The target was a bacterial OmpR/PhoB-type domain-containing protein.

Target sequence: MELSPKEFRLLWCLARRAGEIVSRETLLEELWDDTEFVDDNTLTVNVARVRRRLEELGLDGVIETKRGQGYRLNAGWGE

Starting antibody Fv, numbered sequentially along each chain: VH: EVQLVESGGGLVKPGGSLKLSCAASGFTFSDSYMSWVRQTPEKRLEWVAMIKAIALDTYYPDSVKGRFTISRDNAKNTLYLQMSSLRSEDTAMYYCARTKRKSGLDYWGQGTLVTVSS VL: DIQMTQSPASQSASLGESVTITCLASQTINNPLAWYQQKPGKSPQLLIYAASNLADGVPSRFSGSGSGTKFSFKISSLQAEDFVSYYCQQYKTRPFTFGGGTKLEIK

Computed backbone of the complex, before any changes:
């Protein structure tokens, strides 16, 4: 599975907080680099791309959008 | 109410080491980007370290790189600064500060004094 | 590194007057520029962020303007508590750097 550096970092941040909602502002803070800017539109596009990659691997619904709050990576259904 | 309380400052000889702490409350520390900023006796302000909240990337200016290490314990709501190979020019009041991409250093602690002197 | 040149280093003024402090950046910043107030014996406090936005709870007599490399900070109708020190800071590019400060003194 080939993720861009931004997509990988996004997934990594969600995975480190698996089961928790991570706000859009927090994700923008985590993806921010003074040599590379990430805005709200860029975040939305990257989340959609990571979702599609996970769906291609049979991992549907693993990233949840919590409208007005942010995103959550589900810890899995076998818990 | 946001509170940041620094501790661990003191008198240390050149070449020595010191570890500063910053206790945070009143906000979600584990989601916040944090910095250390120092103020010299000449009243100059200098940013000296920064750490991200989740990925934990760290950043330093050349003046302290290799000698200072910023770290955090999100379970304890505490930020740290490990200082080593201290020099007289490191003498300053050290502040911890919450850092925001959009608003800069929006909350500062009261500071802890570090004096590096023979 | 982006150098911040703040002027004047000190300024005298009377109650009720207005003062302007400037910061010049050695490289283009656009908008990530902050202004801080520091009272004697206290830590800095954020007044202005993104060049022109008032931080929460900051009186409207404080204002900021500018873009690119030249930034201004203005205090209108000076009050007694305003005669303290002020600093600019760029937060576009690491290392984040501060101006040298301006001490405002009462005539």
């Amino acid at each position: 599975m080939e993720l861009s550096p931004k997509e990988f970092r996004l997934l990594w941040c969600l995975a480190r907080r698996a089961g928790e909602i991570v706000s859009r502002e927090t994700l923008l803070e985590e993806l921010w680099d003074d040599t590379e800017f990430v805005d709200d539109n860029t975040l939305t596009v990257n989340v959609a791309r990571v979702r599609r990659r996970l769906e291609e691997l049979g991992l549907d619904g693993v990233i949840e959008t919590k409208r007005g709050q942010g995103y959550r990576l589900n810890a899995g259904w076998g818990e | 109410e946001v509170q940041l309380v620094e501790s661990g400052g003191g008198l240390v000889k050149p070449g020595g080491s010191l570890k500063l702490s910053c206790a945070a409350s009143g906000f979600t520390f584990s989601d916040s980007y944090m910095s250390w900023v120092r103020q010299t006796p000449e009243k100059r302000l200098e940013w000296v370290a920064m750490i991200k909240a989740i990925a934990l990337d760290t950043y330093y200016p050349d003046s302290v790189k290799g000698r200072f290490t910023i770290s955090r314990d999100n379970a304890k709501n505490t930020l740290y600064l490990q200082m080593s190979s201290l020099r007289s020019e490191d003498t300053a009041m050290y502040y911890c500060a919450r850092t925001k991409r959009k608003s800069g250093l929006d909350y500062w602690g009261q500071g802890t004094l570090v004096t590096v002197s023979s | 590194d982006i150098q911040m040149t703040q002027s004047p280093a000190s300024q005298s003024a009377s109650l009720g007057e207005s003062v302007t402090i400037t910061c010049l950046a050695s490289q283009t910043i656009n908008n990530p520029l902050a202004w801080y107030q520091q009272k004697p014996g206290k830590s800095p406090q954020l007044l202005i962020y993104a060049a022109s936005n008032l931080a929460d709870g900051v009186p409207s007599r404080f204002s900021g303007s500018g873009s690119g490399t030249k930034f201004s900070f203005k205090i209108s109708s000076l009050q007694a508590e305003d005669f303290v020190s002020y600093y600019c800071q760029q937060y576009k590019t690491r290392p984040f750097t501060f101006g040298g400060g301006t001490k405002l003194e009462i005539k």

All structures, and all effects on binding, were computed rather than measured.

## Step 1: A55I, D106R and P32Q

Heavy-chain A55I and D106R were combined with light-chain P32Q. Of the original residues, only Ala55 touched the target steadily, resting against its Trp12 and forming a backbone hydrogen bond to its Glu30. The design came out ahead in the prediction and became the running best. Heavy-chain Ile55 kept both contacts and also reached target Arg9 and Cys13. Fuller coverage of this partly nonpolar patch probably helped, although no replacement was tested alone.

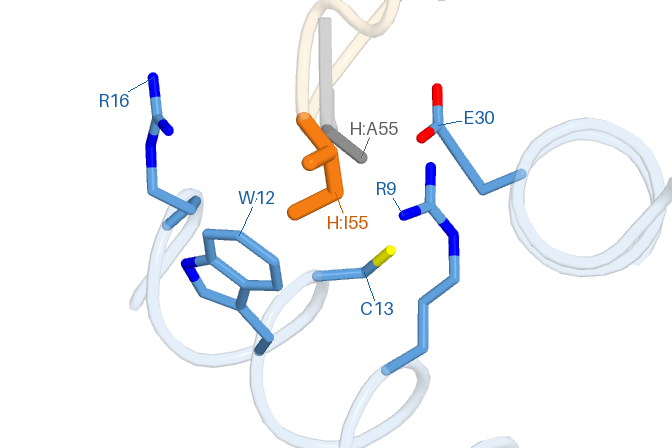
Heavy-chain A55I, with the old side chain gray, the new one orange, and target Arg9, Trp12, Cys13, Arg16 and Glu30 blue. Only one of the repeated predictions is pictured each time, with dashes for its possible hydrogen bonds; the discussion ignores those that don't recur across predictions.

## Step 2: Y33S

Heavy-chain Y33S removed a ring that lay against target Trp32. Computed binding went up, and the replacement was kept. The serine only grazed target Glu29, while light-chain Phe96 left target Trp32 and light-chain Arg94 regained a salt bridge to target Asp33 lost in step 1. Removing bulk may have let the loops settle more favorably.

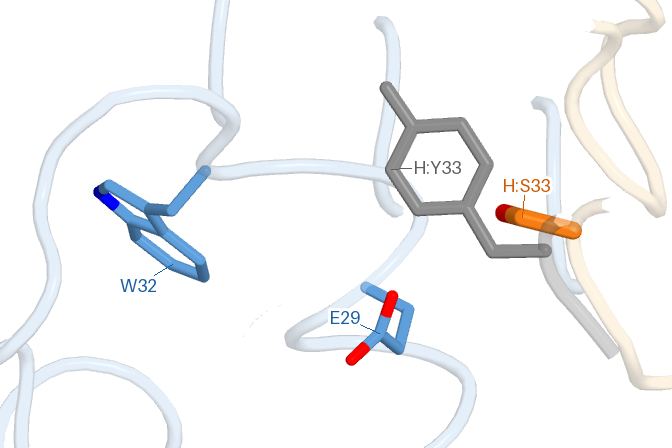
Heavy-chain Y33S beside target Glu29 and Trp32.

## Step 3: D31S

Heavy-chain D31S replaced an aspartate that paired with target Arg17 and touched target Thr26. It was predicted to be harmless but brought no gain, so the running best stood. Serine kept the Thr26 contact without the salt bridge, suggesting that this charge pair contributed little.

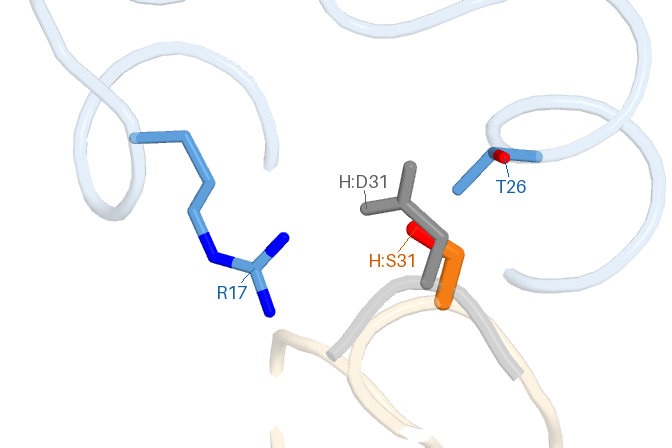
Heavy-chain D31S with target Arg17 and Thr26.

## Step 4: A53K

Heavy-chain A53K lengthened a residue whose only contact was a backbone hydrogen bond to target Glu30. The variant scored below the running best. Lysine nevertheless added a salt bridge to target Glu29, packing against target Thr26 and a backbone bond to target Arg17, while heavy-chain Asp31 lost Thr26. Confining a long, charged side chain may have cost more than these contacts returned.

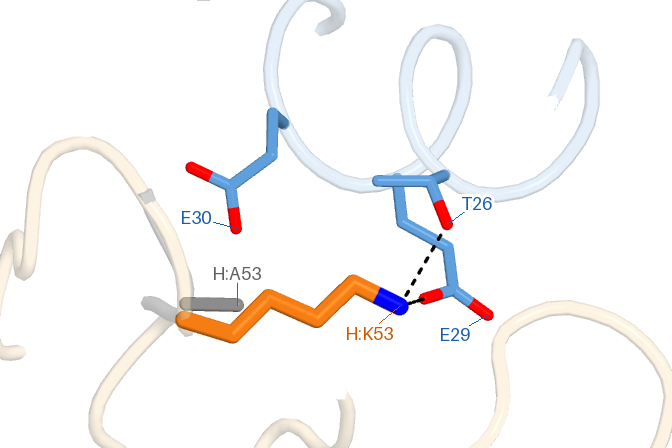
Heavy-chain A53K near target Thr26, Glu29 and Glu30.

## Step 5: I54R, I55V and R94A

Heavy-chain I54R and I55V altered two isoleucines that together contacted target Arg9, Trp12, Cys13, Arg16, Arg17 and Glu30, while light-chain R94A removed a salt bridge to target Asp33. The modelled interaction got much weaker. The antibody could not be placed reliably, so its new contacts were unknown. An arginine beside target Arg16 and Arg17 might have been repelled, but any of the replacements could have contributed.

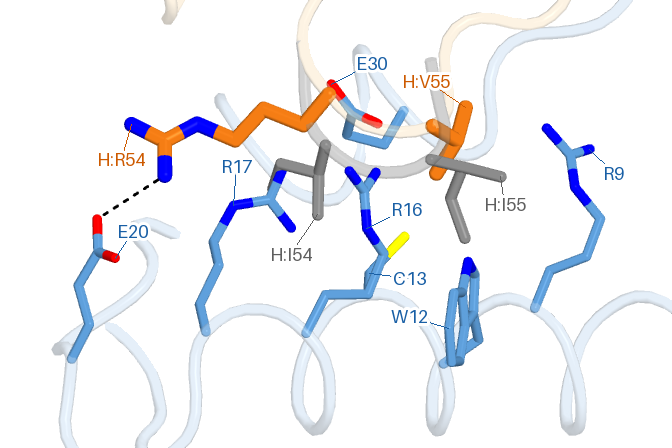
Heavy-chain I54R and I55V among target residues including Trp12, Cys13, Arg16 and Arg17.

## Step 6: I54L

Heavy-chain I54L reshaped the side chain lodged against target Cys13, Arg16, Arg17 and Glu30. Computed binding went down, and isoleucine was retained. Leucine preserved the backbone hydrogen bonds but no longer packed against Arg16. Because the two residues are equal in size, the site appeared to be sensitive to where the side chain branches.

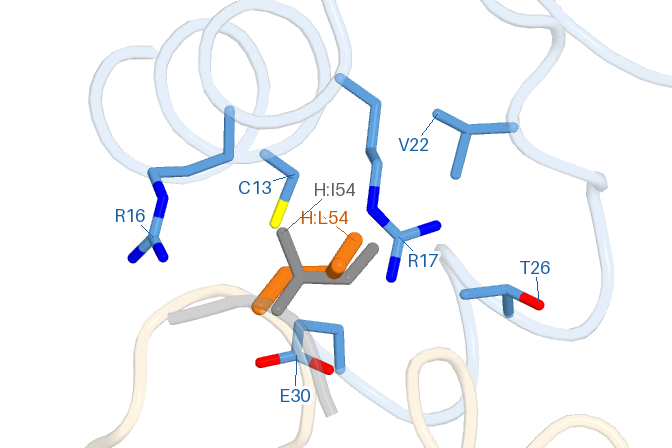
Heavy-chain I54L with target residues including Cys13, Arg16, Arg17 and Glu30.

## Step 7: A53R, L56W and K100R

The heavy chain received A53R, L56W and K100R. Its Ala53 had bonded through the backbone to target Glu30, its Leu56 had brushed target Arg16, and its Lys100 had paired with target Glu25. This combination came out far behind in the prediction. Heavy-chain Arg53 formed a salt bridge with target Glu29, as lysine had, but the tryptophan made only glancing contact and the Glu25 pair disappeared. Crowding at position 53 would agree with step 4, though the effects could not be separated.

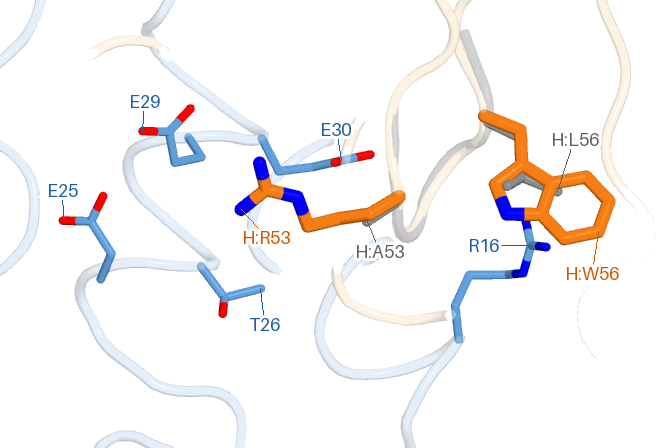
Heavy-chain A53R and L56W near target Arg16, Glu25, Thr26, Glu29 and Glu30.

## Step 8: D31E, D57G and K92R

Heavy-chain D31E and D57G changed the salt-bridge partners of target Arg17 and Arg9, respectively, and light-chain K92R changed a residue that skimmed target Asp34. The design scored far below the running best. Both bridges vanished, while the new arginine leaned on target Thr35. Since the Arg17 bridge had been dispensable in step 3, losing the Arg9 pair or loosening the loop with glycine was a plausible, unproven cause.

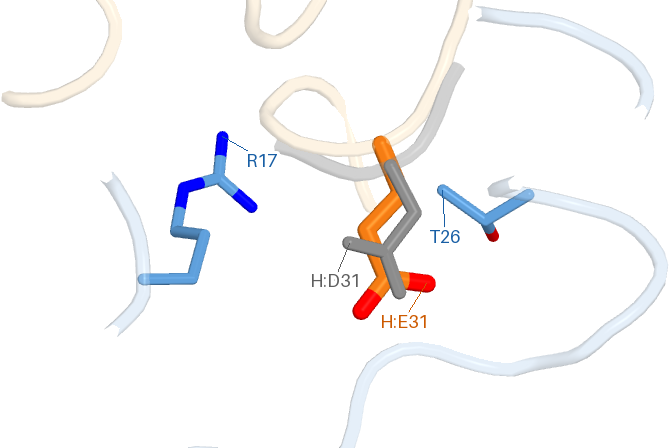
Heavy-chain D31E beside target Arg17 and Thr26.

## Step 9: I55F

Heavy-chain I55F put an aromatic ring where isoleucine had covered target Arg9, Trp12 and Cys13. The replacement was predicted to be harmful and was dropped. Phenylalanine kept those neighbors and added target Arg16, so the contacts alone did not explain the result. The rigid ring may have fitted less comfortably than an aliphatic chain.

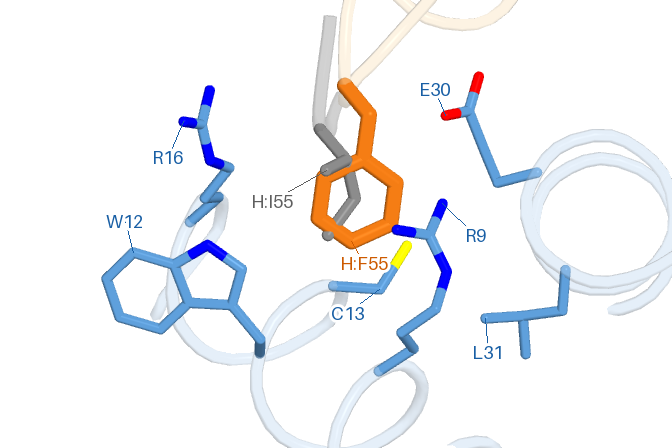
Heavy-chain I55F among target residues including Arg9, Trp12, Cys13 and Arg16.

## Step 10: A53V, I54D and K100R

Heavy-chain A53V, I54D and K100R affected, in that order, a residue backbone-bonded to target Glu30, the isoleucine against target Cys13, Arg16 and Arg17, and the partner of target Glu25. Computed binding fell sharply, and no dependable arrangement of the complex emerged. As in step 5, a charge had replaced heavy-chain Ile54. This hinted at a need for nonpolar packing there, although both steps included other replacements.

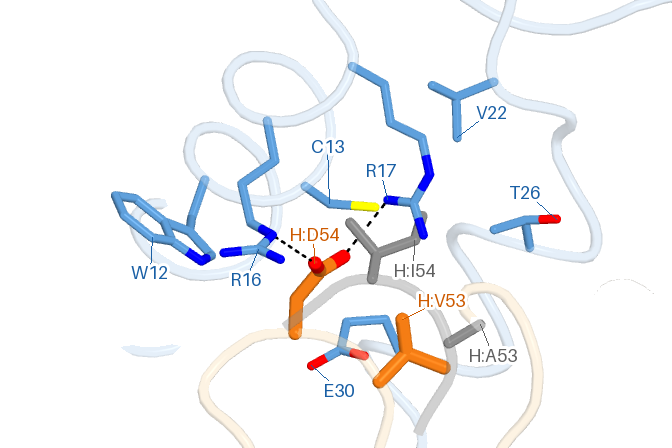
Heavy-chain I54D and A53V with target residues including Cys13, Arg16, Arg17 and Glu30.

## Step 11: I55L

Heavy-chain I55L moved the branch point of the side chain lying on target Arg9, Trp12 and Cys13. The modelled interaction got stronger, making this the running best. Leucine held those contacts and also packed against target Glu30, while heavy-chain Arg101 reached target Asp33 and Thr35. Leucine probably matched the surface better than isoleucine, offering more coverage than alanine without the bulk of phenylalanine.

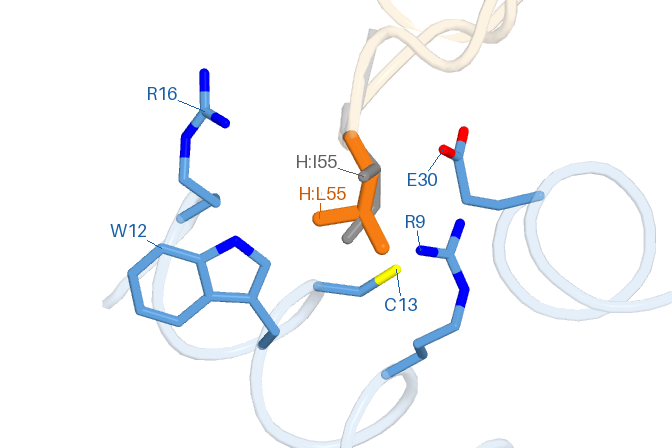
Heavy-chain I55L with target Arg9, Trp12, Cys13, Arg16 and Glu30.

## Step 12: I54M, L55V and L56F

Heavy-chain I54M and L55V changed both residues covering target Cys13 and its neighbors, and L56F in the same loop changed one at the fringe of target Arg16 and Glu30. Together they were predicted to be very harmful. Methionine lost packing against target Arg16, valine packed only against target Arg9, and phenylalanine stayed peripheral. Thinner coverage of this helix was the likely reason.

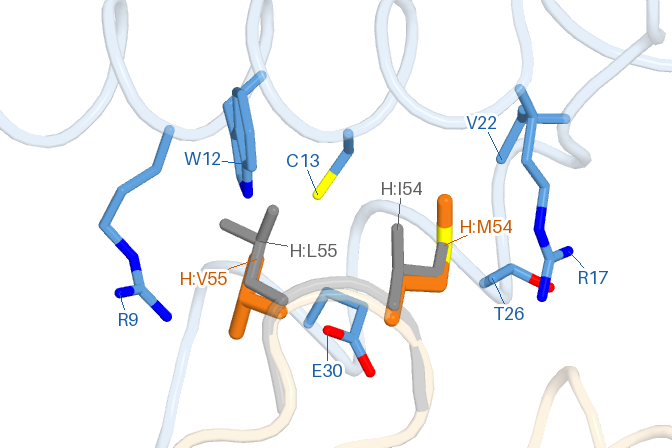
Heavy-chain I54M and L55V near target residues including Arg9, Trp12, Cys13 and Glu30.

## Step 13: D31V, K52R and L55T

The heavy chain took D31V, K52R and L55T. Its Asp31 had contacted target Arg17 and Thr26, its Lys52 target Glu29, Glu30 and Asp33, and its Leu55 the patch around target Trp12. The prediction put this variant far behind the running best. Valine lost the Arg17 bridge, whereas arginine kept the lysine's partners. Threonine hydrogen-bonded to target Glu30 but packed only against Trp12. A small polar residue may have covered the patch poorly, though its effect was not isolated.

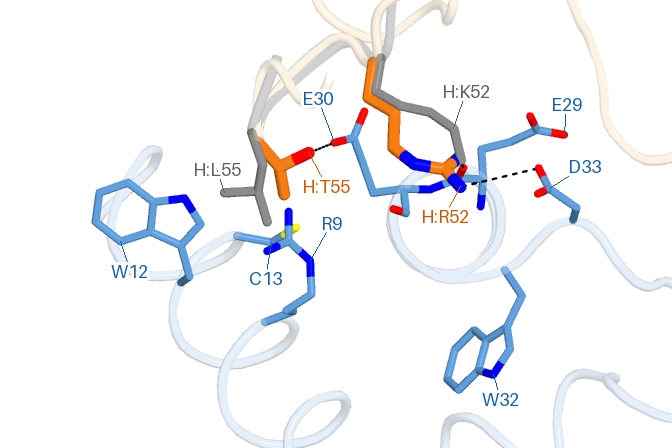
Heavy-chain L55T and K52R among target residues including Trp12, Glu29, Glu30 and Asp33.

## Step 14: K100H

Heavy-chain K100H replaced the lysine paired with target Glu25. Computed binding was essentially unchanged, and lysine stayed. Histidine hydrogen-bonded to Glu25 and rested against target Glu29, which apparently compensated for the salt bridge.

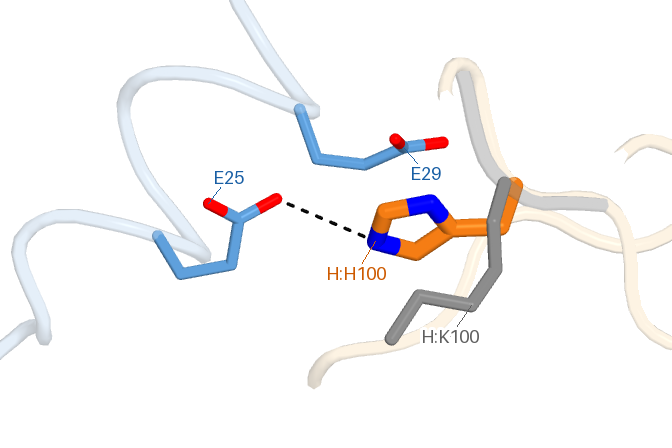
Heavy-chain K100H beside target Glu25 and Glu29.

## Step 15: D31P

Heavy-chain D31P replaced the aspartate touching target Arg17 and Thr26. The modelled interaction became far weaker. Proline kept only the Thr26 contact, just as the harmless serine had, so the missing salt bridge was an unlikely explanation. Its constrained backbone may instead have strained the loop.

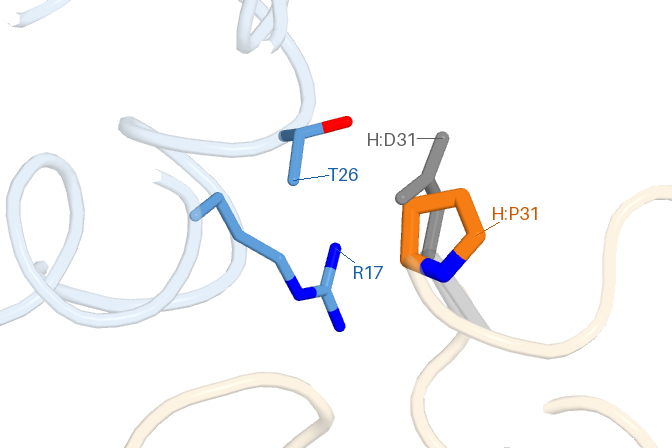
Heavy-chain D31P with target Arg17 and Thr26.

## The resulting design

The best design came from step 11 and carried heavy-chain Y33S, A55L and D106R with light-chain P32Q. It came out far ahead of the start in the prediction, with moderate confidence in its interface.

Final sequence: VH: EVQLVESGGGLVKPGGSLKLSCAASGFTFSDSSMSWVRQTPEKRLEWVAMIKAILLDTYYPDSVKGRFTISRDNAKNTLYLQMSSLRSEDTAMYYCARTKRKSGLRYWGQGTLVTVSS VL: DIQMTQSPASQSASLGESVTITCLASQTINNQLAWYQQKPGKSPQLLIYAASNLADGVPSRFSGSGSGTKFSFKISSLQAEDFVSYYCQQYKTRPFTFGGGTKLEIK

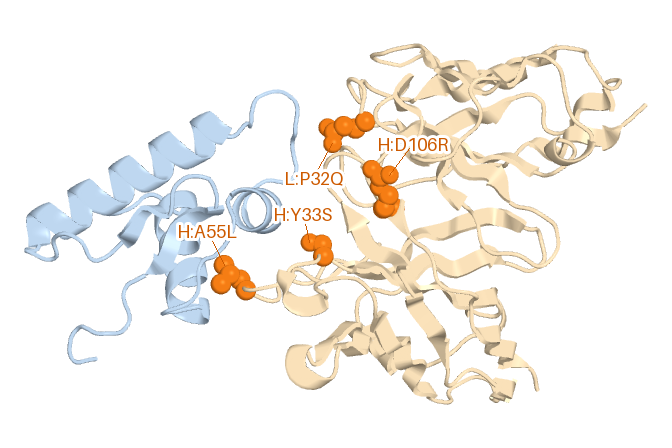
The final complex, with the target pale blue, the antibody pale orange and side chains that differ from the start as orange spheres.

The predictions favored an interface built on heavy-chain positions 53 to 55, with their backbone bonded to target Glu30 and aliphatic side chains covering the target helix from Arg9 to Arg17. The preferred residues were a small alanine at 53, isoleucine at 54 and leucine at 55, along with serine rather than tyrosine at heavy-chain 33. Around this core, heavy-chain Asp57 paired with target Arg9, heavy-chain Lys52 and light-chain Arg94 paired with target Asp33, and heavy-chain Arg101 lay across target Leu28 and Glu29, though none was tested alone. Heavy-chain 31 tolerated serine and heavy-chain 100 histidine, despite the lost salt bridges. Within the heavy chain, the predictions argued against proline at 31, a long basic residue at 53 and an aromatic ring at 55. Less directly, they also disfavored charge at 54 and small side chains at 55.